Mutating a minibinder against the kinase SBK2

The target is the serine/threonine-protein kinase SBK2.

Target sequence: MTGEKGEEDEAGLSWDLEDITMEELSEGQAAARALEDVLALSSQALLRAEVEDLYREVRQLGQGRFGRVLLVTHRQRGTAMALKLLSKASTTRQGFLYEFCVGLTLGSHPGIVATYGIGLETQTCYGFLSEPALHGDLIALIQPKRGLPEAAAQLCAQQLSSALEHVHSRGLVYRDLKPENVLVFEPGCRRVKLTDFGHTRPRGTLLRLAGPPIPYTAPELCSPSRRPQGLPIQPSLDAWALGVLLFCLLTGYFPWDQPLAEEDPFYQDFLDWRASGRACDRPAPWGALSPTADRLLGLLLEPQPRLRGPVGSVRAFLGQCWQERAQSPQLAGKGEEREEEEQEEGAE

Starting binder sequence: GMTQKEVGEEIDKVFGEARKLVAESDAKLAELDDPSTSEERGKELYAELLVQFEQLQKYQLRLLALGVMTKSPEKKAQIFKVKKAESQTMSAYV

The two are predicted to dock like this:
């Protein structure tokens, strides 16, 4: 985008194809070409076998609209694995290979679930194997209205930001950050990993919302249909989602249901606070958070994607205090009414 | 920075190492399936195979990265061939 530096400051607030520089677009195009090559190398290496011939199903670990994830054991050897199955009725071969190959190329990072180089084609499904997460996902650990212990939230923040930087360094945007896609491998969140790359796309891919926004949806995707062909996606989408995720981990609340200023009163309150900077405008759910967390989340939850901090912004805040002393749902909902006397009592 | 010649030479090196490890893994699988193999030896073989699985996985990933870098159809064919062999061996116990 020739005008994105200071001299090309746009008077309009629209998001269009010029919201990406040629260098940024080139990174995404290089990622797309690299993935095409990986797909070609992998396309004829799928094992043709039925699941029941190789594996015994132990239980289901998850289900999405495109398929399901099973805990299986190897029929002869007993080795435990996760098997993701995608029905051919709802999934093309190329769509399967894309997700499989993204997982292969990204899975060398310790914060990303390792995809094993074993792809399957059955009569009715495609499938691939990955390391099993026997402690479930992050959604199961979040206490409503309380979140996680702060130490665990900081471990998640550190590990997820590192994993997302890895995704971004490969010219990709993850696009699906939410607690359901963060698997727990060691208790206390000492080891967590990203899973599910079905929505991962090259930087600059033109994408539109397929349905209504959710709390994790970045506000630039929610703009009016001024973008008939879609927004060129940027790593900043993942930074926003990380900010919402961290808010959830620290408070047990969503900060809003949708980042739609005129339709979501919690999002409108947030914007009003950010504009005024006054303590009296700080939304009540933020009351459980420290000034340090306000600054961190302010970087990640910046509505303008070019001003938004990258996911790595988290590193400067690790080891600092992110929560005040109280995490009661009533206290979080009445943060502006609560005096500071609760700051010491709830920290331990 | 690698030249096409350097990429090709690295592919040859990793291909050779991967083929050797596939052969070693297949031999251990055959010993594991031998009725005369003791229970204790079988446990040792399985543990060794799991370590070898991790290394086979690393070779697959390395060769895919090199496959993106090379422009040689012959080198791409080598990578496909050993990736298929690795997957077949790994599926015998994982």
């Amino acid at each position: 985008m020739t005008g994105e530096k200071g001299e090309e400051d746009e008077a309009g607030l629209s998001w269009d194809l010029e919201d990406i520089t040629m260098e940024e677009l080139s990174e995404g195009q290089a990622a797309a070409r690299a993935l095409e090559d990986v797909l070609a190398l992998s396309s004829q290496a799928l094992l043709r076998a039925e699941v029941e011939d190789l594996y015994r199903e132990v239980r289901q670990l998850g289900q999405g609209r495109f398929g399901r994830v099973l805990l299986v054991t190897h029929r002869q050897r007993g080795t435990a694995m996760a098997l993701k199955l995608l029905s051919k009725a709802s999934t093309t071969r190329q769509g399967f290979l894309y997700e499989f190959c993204v997982g292969l190329t990204l899975g060398s990072h310790p914060g990303i679930v390792a995809t094993y180089g074993i792809g399957l084609e059955t009569q009715t499904c495609y499938g691939f194997l990955s390391e099993p997460a026997l402690h479930g996902d992050l959604i199961a650990l979040i206490q409503p209205k309380r979140g996680l212990p702060e130490a665990a939230a900081q471990l998640c923040a550190q590990q997820l930001s590192s994993a997302l930087e890895h995704v971004h360094s490969r010219g990709l945007v993850y696009r699906d950050l939410k607690p359901e896609n963060v698997l727990v491998f060691e208790p206390g969140c000492r080891r967590v990993k990203l899973t599910d790359f079905g929505h991962t796309r090259p930087r600059g891919t033109l994408l539109r919302l397929a349905g209504p926004p959710i709390p994790y949806t970045a506000p630039e995707l929610c703009s009016p249909s001024r973008r008939p062909q879609g927004l060129p996606i940027q790593p900043s989408l993942d930074a926003w989602a990380l900010g919402v995720l961290l808010f959830c981990l620290l408070t047990g609340y969503f900060p809003w249901d949708q980042p739609l200023a005129e339709e979501d009163p919690f999002y409108q309150d947030f914007l009003d606070w950010r504009a005024s900077g006054r303590a009296c405008d700080r939304p009540a759910p933020w009351g459980a958070l420290s000034p340090t967390a306000d600054r961190l989340l302010g970087l990640l939850l910046e509505p303008q994607p070019r001003l938004r901090g990258p996911v790595g912004s988290v590193r400067a805040f690790l080891g600092q205090c992110w929560q005040e002393r109280a995490q009661s749902p009533q206290l979080a909902g009445k943060g502006e009414e609560r005096e500071e006397e609760e700051q010491e009592e709830g920290a331990e | 920075g690698m030249t096409q010649k350097e990429v090709g030479e690295e592919i040859d090196k990793v291909f050779g190492e991967a083929r050797k490890l596939v052969a070693e893994s297949d031999a251990k699988l055959a010993e594991l399936d031998d009725p005369s193999t003791s229970e204790e030896r079988g446990k040792e073989l399985y543990a060794e195979l799991l370590v070898q699985f991790e290394q086979l996985q690393k070779y697959q990933l390395r060769l895919l990265a090199l496959g993106v870098m090379t422009k040689s159809p012959e080198k791409k064919a080598q990578i496909f061939k050993v990736k298929k062999a690795e997957s077949q061996t790994m599926s015998a116990y994982v």

All structures here are modeled, so every effect on binding is a prediction and not a measurement.

The first step is S91L, in the binder's third helix, and the variant is expected to be a stronger binder. The serine meets the target only through a backbone hydrogen bond to H74. Leucine keeps that bond and adds a side chain that rests against the target's L54 and L120. The likely benefit is that it covers a hydrophobic patch that a small polar residue leaves open. S91L becomes part of the parent sequence, the best design so far, on which each new step is built.

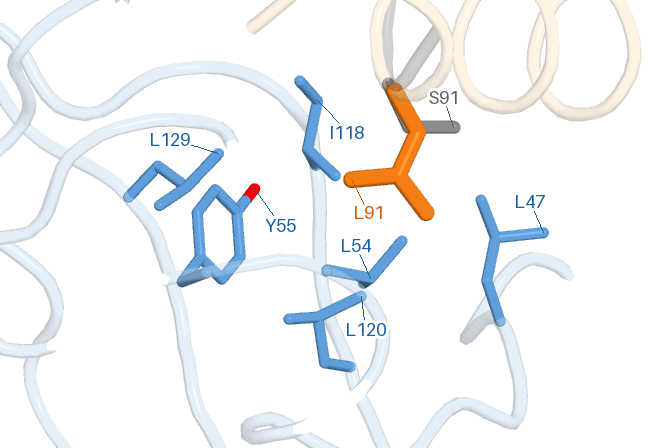
S91L near target residues L47, L54, Y55, I118 and L120, with the old side chain in gray, the new one in orange and the target's residues in blue. These views use one predicted model apiece and draw its polar contacts as dashes; the discussion ignores those that don't recur across predictions.

Y46M, in the second helix, ranks about level with the parent sequence. The tyrosine lies against the target's R77 and hydrogen-bonds to T79, whereas methionine keeps only the contact with R77. The hydrogen bond therefore seems to be worth little here. The mutation is not kept.

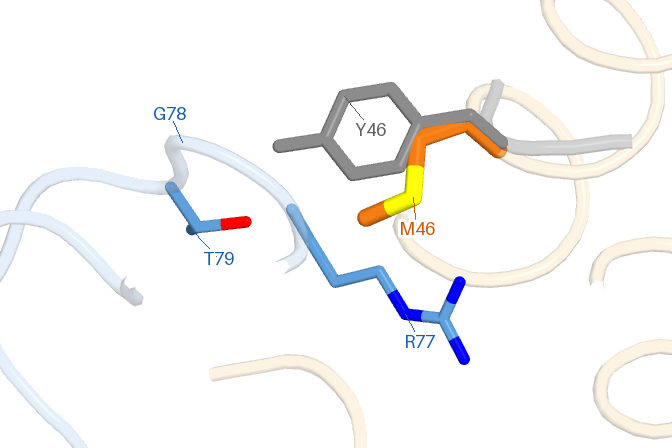
Y46M beside target residues R77, G78 and T79.

With L64N, also in the second helix, the design is far less likely to bind, by the model. The leucine sits among the target's V38, L41 and L104. With asparagine the binder adopts a different pose, in which the new residue hydrogen-bonds to the target's D257 and touches P265. Burying a polar amide among nonpolar side chains is costly, which may be why the original arrangement is lost. L64 stays.

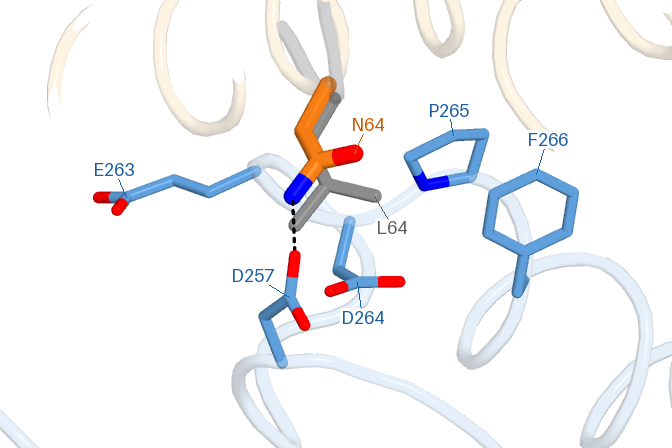
L64N, with the old binder laid onto the new pose, near target residues D257, E263, D264, P265 and F266.

Y93I, at the end of the third helix, is superior by the score. The tyrosine leans on the target's R77 and makes a backbone hydrogen bond to T79, while isoleucine only grazes R77, so the local contacts do not explain the gain. Elsewhere, the binder's F53 and L91 both come to touch the target's I118, although L91 loses its backbone bond to H74. Perhaps the smaller residue lets these hydrophobic groups settle more closely. Y93I joins S91L in the parent sequence.

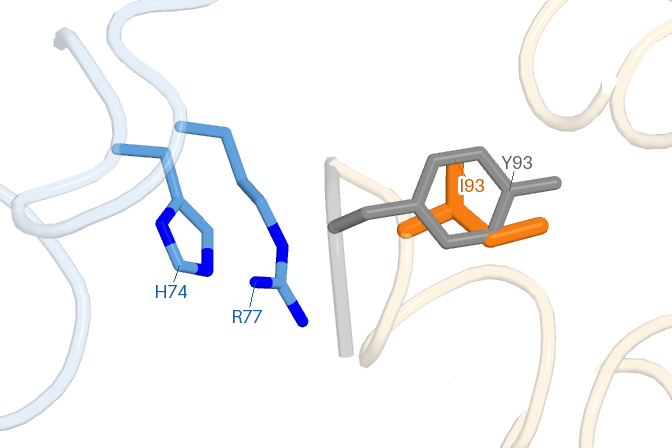
Y93I beside target residues H74 and R77.

The next step, M90R in the third helix, ranks far lower. Both methionine and arginine lie against the target's I118. Farther away, the binder's L64 loses touch with the target's L104, and its K83 reaches the target's A45. These shifts are modest for so large a drop, and a plausible cause is the cost of holding a charged group against a hydrophobic surface. The parent sequence keeps M90.

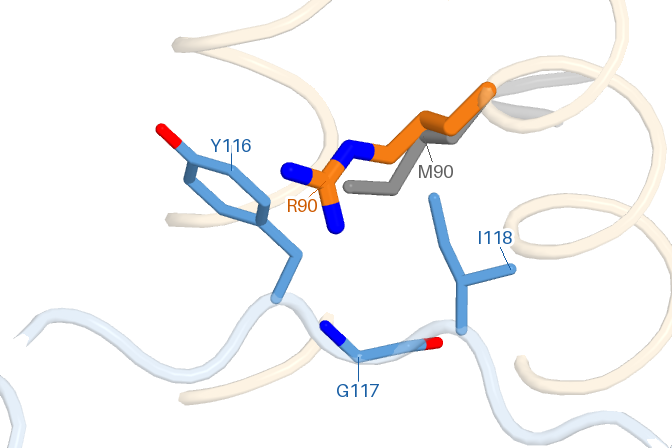
M90R near target residues Y116, G117 and I118.

L32I, in the first helix, leaves the predicted binding about the same. Leucine rests on the target's R77, and isoleucine, which branches closer to the backbone, hardly reaches it. That contact appears to contribute little, and the mutation is set aside.

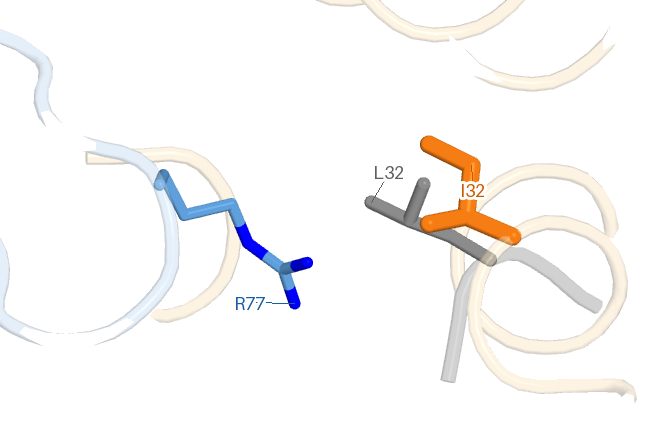
L32I beside target residue R77.

F80A, in the third helix, is on a par with the parent sequence by the score. The phenylalanine covers the target's Q44 and A45, and alanine touches only Q44. Nearby, the binder's K76 trades its contact with the target's L41 for a salt bridge to D37, and the binder's K84 meets the target's L47. These new contacts may offset the loss of the ring. The mutation is not adopted at this step.

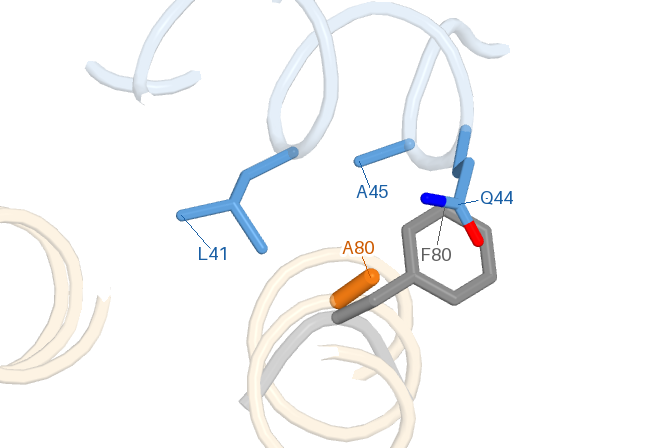
F80A near target residues L41, Q44 and A45.

The triple mutation D33Q/Y46K/S87L, with one change in each helix, is expected to give a far weaker binder. In the parent sequence, D33 forms a salt bridge with the target's R77, Y46 contacts the target's R77 and T79, and S87 hydrogen-bonds to the backbone of the target's G117. The variant cannot be placed on the target with any confidence, so there are no new contacts to read. Removing a negative charge and adding a positive one near R77 could be unfavorable, and leucine could be too bulky beside G117, but this step cannot separate those effects. All three mutations are dropped.

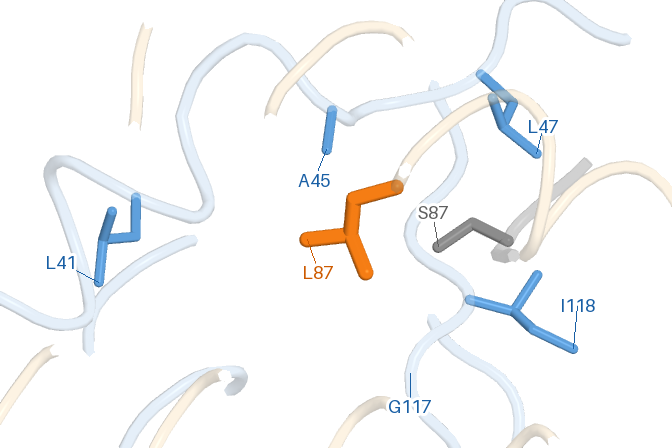
S87L, with the variant laid onto the earlier design's pose, near target residues L41, A45, L47, G117 and I118.

Y46M comes up again, now on a parent sequence that carries Y93I, and again the rank hardly moves. Methionine keeps the contact with the target's R77 and gives up the hydrogen bond to T79, which this time gains a backbone hydrogen bond from the binder's V94. The parent sequence is unchanged.

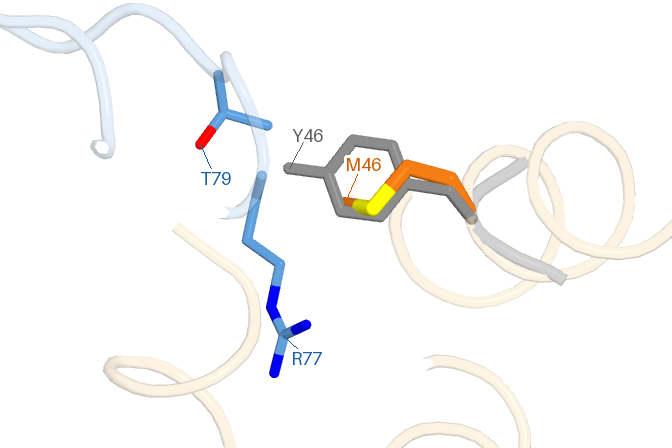
Y46M beside target residues R77 and T79.

L32E/G67M/M90T is far inferior by the score. In the first helix, glutamate replaces the leucine's contact with the target's R77 by a salt bridge. In the second, methionine reaches the target's D37, where glycine only brushed L41. In the third, threonine still touches the target's I118. Other contacts also appear, but the binder's F53, L61 and K76 lose their contacts with the target's I118, L104 and L41, respectively. New polar contacts do not seem to make up for disturbed hydrophobic packing. The result fits a need for methionine at position 90, though no single mutation can be blamed, and none is kept.

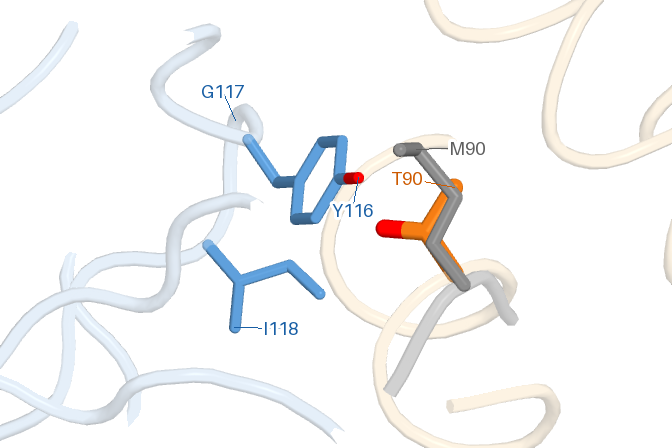
M90T near target residues Y116, G117 and I118.

Q57N/F80A/S87A is about as likely to bind as the parent sequence, by the model. Q57, in the second helix, lies against the target's Y116 and hydrogen-bonds to the backbone of T115 and G117. The shorter asparagine keeps all of this except the bond to T115. Alanine at 87 gives up the serine's bond to the target's G117 and touches L47, and the contacts around position 80 shift as they did with F80A alone. Two hydrogen bonds thus disappear at no evident net cost, possibly because the small replacements still fit. The set is not carried forward.

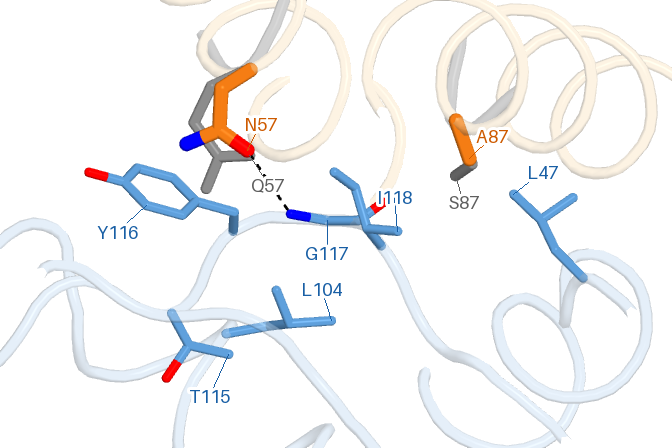
Q57N and S87A near target residues L47, T115, Y116, G117 and I118.

K83L, in the third helix, makes no clear difference to the rank. Lysine only skims the target's L41 and S42, and leucine likewise makes little contact with L41. The binder's K76 also loses its contact with that target leucine. With no firm new packing to show, the mutation is left out of the parent sequence.

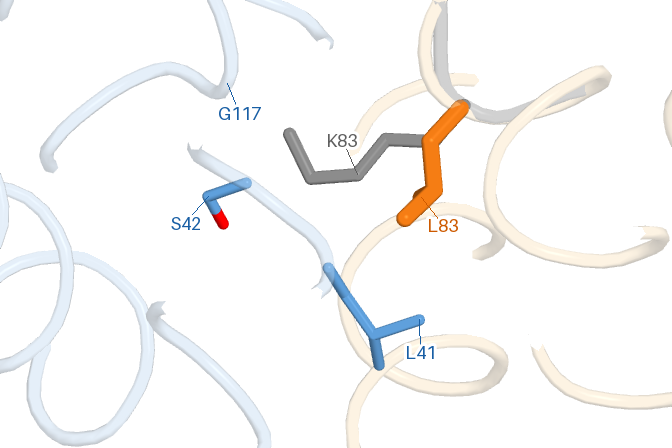
K83L near target residues L41, S42 and G117.

F53A, in the second helix, is expected to make a weaker binder. The phenylalanine ring lies across the target's M81, Y116 and I118, and alanine has no lasting contact with the target. The binder's K84 and L91 pick up contacts, but these apparently cannot replace a ring covering the hydrophobic face of the target's strands. F53 stays.

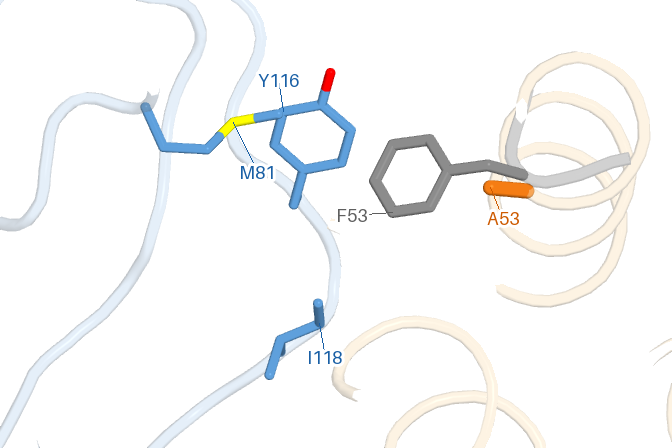
F53A near target residues M81, Y116 and I118.

Y46M/F80A/K83L ranks higher than the parent sequence, although each mutation was neutral alone. M46 keeps the contact with the target's R77 without the tyrosine's bond to T79, A80 touches the target's Q44 but no longer A45, and L83 lightly brushes the target's L41 and A45. As in the single variants, the binder's K76 leaves the target's L41 for a salt bridge with D37, its K84 meets the target's L47, and its V94 makes a backbone hydrogen bond to the target's T79. No one contact explains the improvement, and small benefits may simply add up. All three mutations enter the parent sequence.

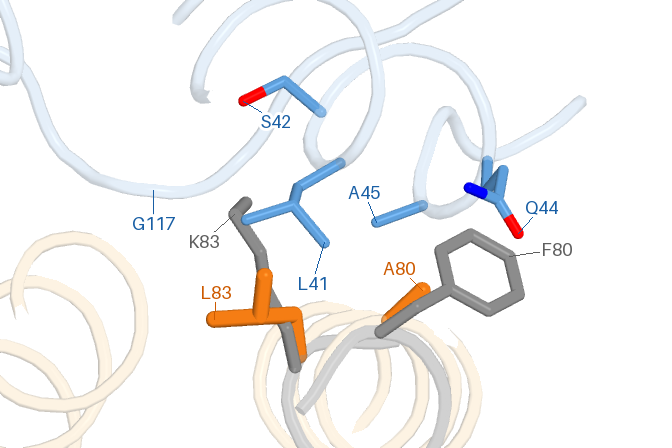
F80A and K83L near target residues L41, S42, Q44 and A45.

L32Q is equivalent to this new parent sequence by the score. Glutamine hydrogen-bonds to the target's R77 where leucine rested against it, and the binder's L29 also comes into contact with that arginine. Backbone hydrogen bonds rearrange at the binder's C-terminal end. The exchange looks roughly even, and L32 remains.

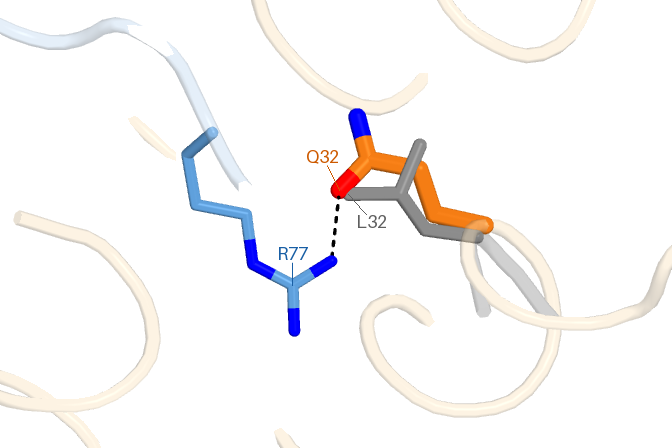
L32Q beside target residue R77.

L32A is expected to bind about as well as the parent sequence. Alanine scarcely reaches the target's R77, so most of the leucine's contact is gone with no evident penalty. Together with the isoleucine and glutamine variants, this suggests that position 32 carries little of the interface. The mutation is not kept.

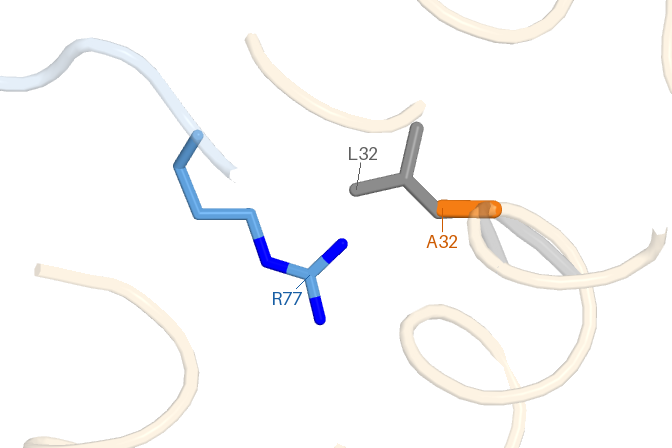
L32A beside target residue R77.

The best design overall carries Y46M/F80A/K83L/S91L/Y93I. It ranks far higher than the starting binder, and its interface is predicted with confidence.

Final binder sequence: GMTQKEVGEEIDKVFGEARKLVAESDAKLAELDDPSTSEERGKELMAELLVQFEQLQKYQLRLLALGVMTKSPEKKAQIAKVLKAESQTMLAIV

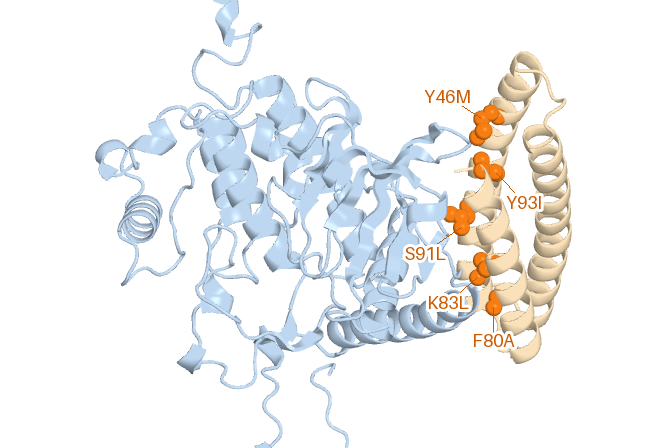
The whole final complex, with the target in pale blue, the binder in pale orange and the side chains that differ from the start as orange spheres.

The predictions favor a binder that covers two hydrophobic areas of SBK2. One centers on the target's strand residues M81, Y116, I118 and L120 and extends to L47 and L54. It is served by the binder's aromatic ring at 53, methionine at 90 and leucine at 91, with isoleucine preferred to tyrosine nearby at 93. The other is formed by the target's helical residues V38, L41 and L104, and it calls for a nonpolar side chain such as leucine at binder position 64.

Polar contacts surround this packing. The binder's Q57, Q60 and S87 hydrogen-bond to the target's backbone at G117, and its D33 and K76 form salt bridges with the target's R77 and D37. None of these is tested alone, though asparagine at 57 and alanine at 87 are tolerated in combination. Binder position 32 accepts several uncharged side chains, while methionine at 46, alanine at 80 and leucine at 83 are favored as a set.

The predictions disfavor a polar residue such as asparagine at 64, a charged one such as arginine at 90, and removal of the ring at 53. With less certainty, because the mutations came in groups, they also argue against threonine at 90, added bulk at 67 or 87, and a more positive binder surface facing the target's R77.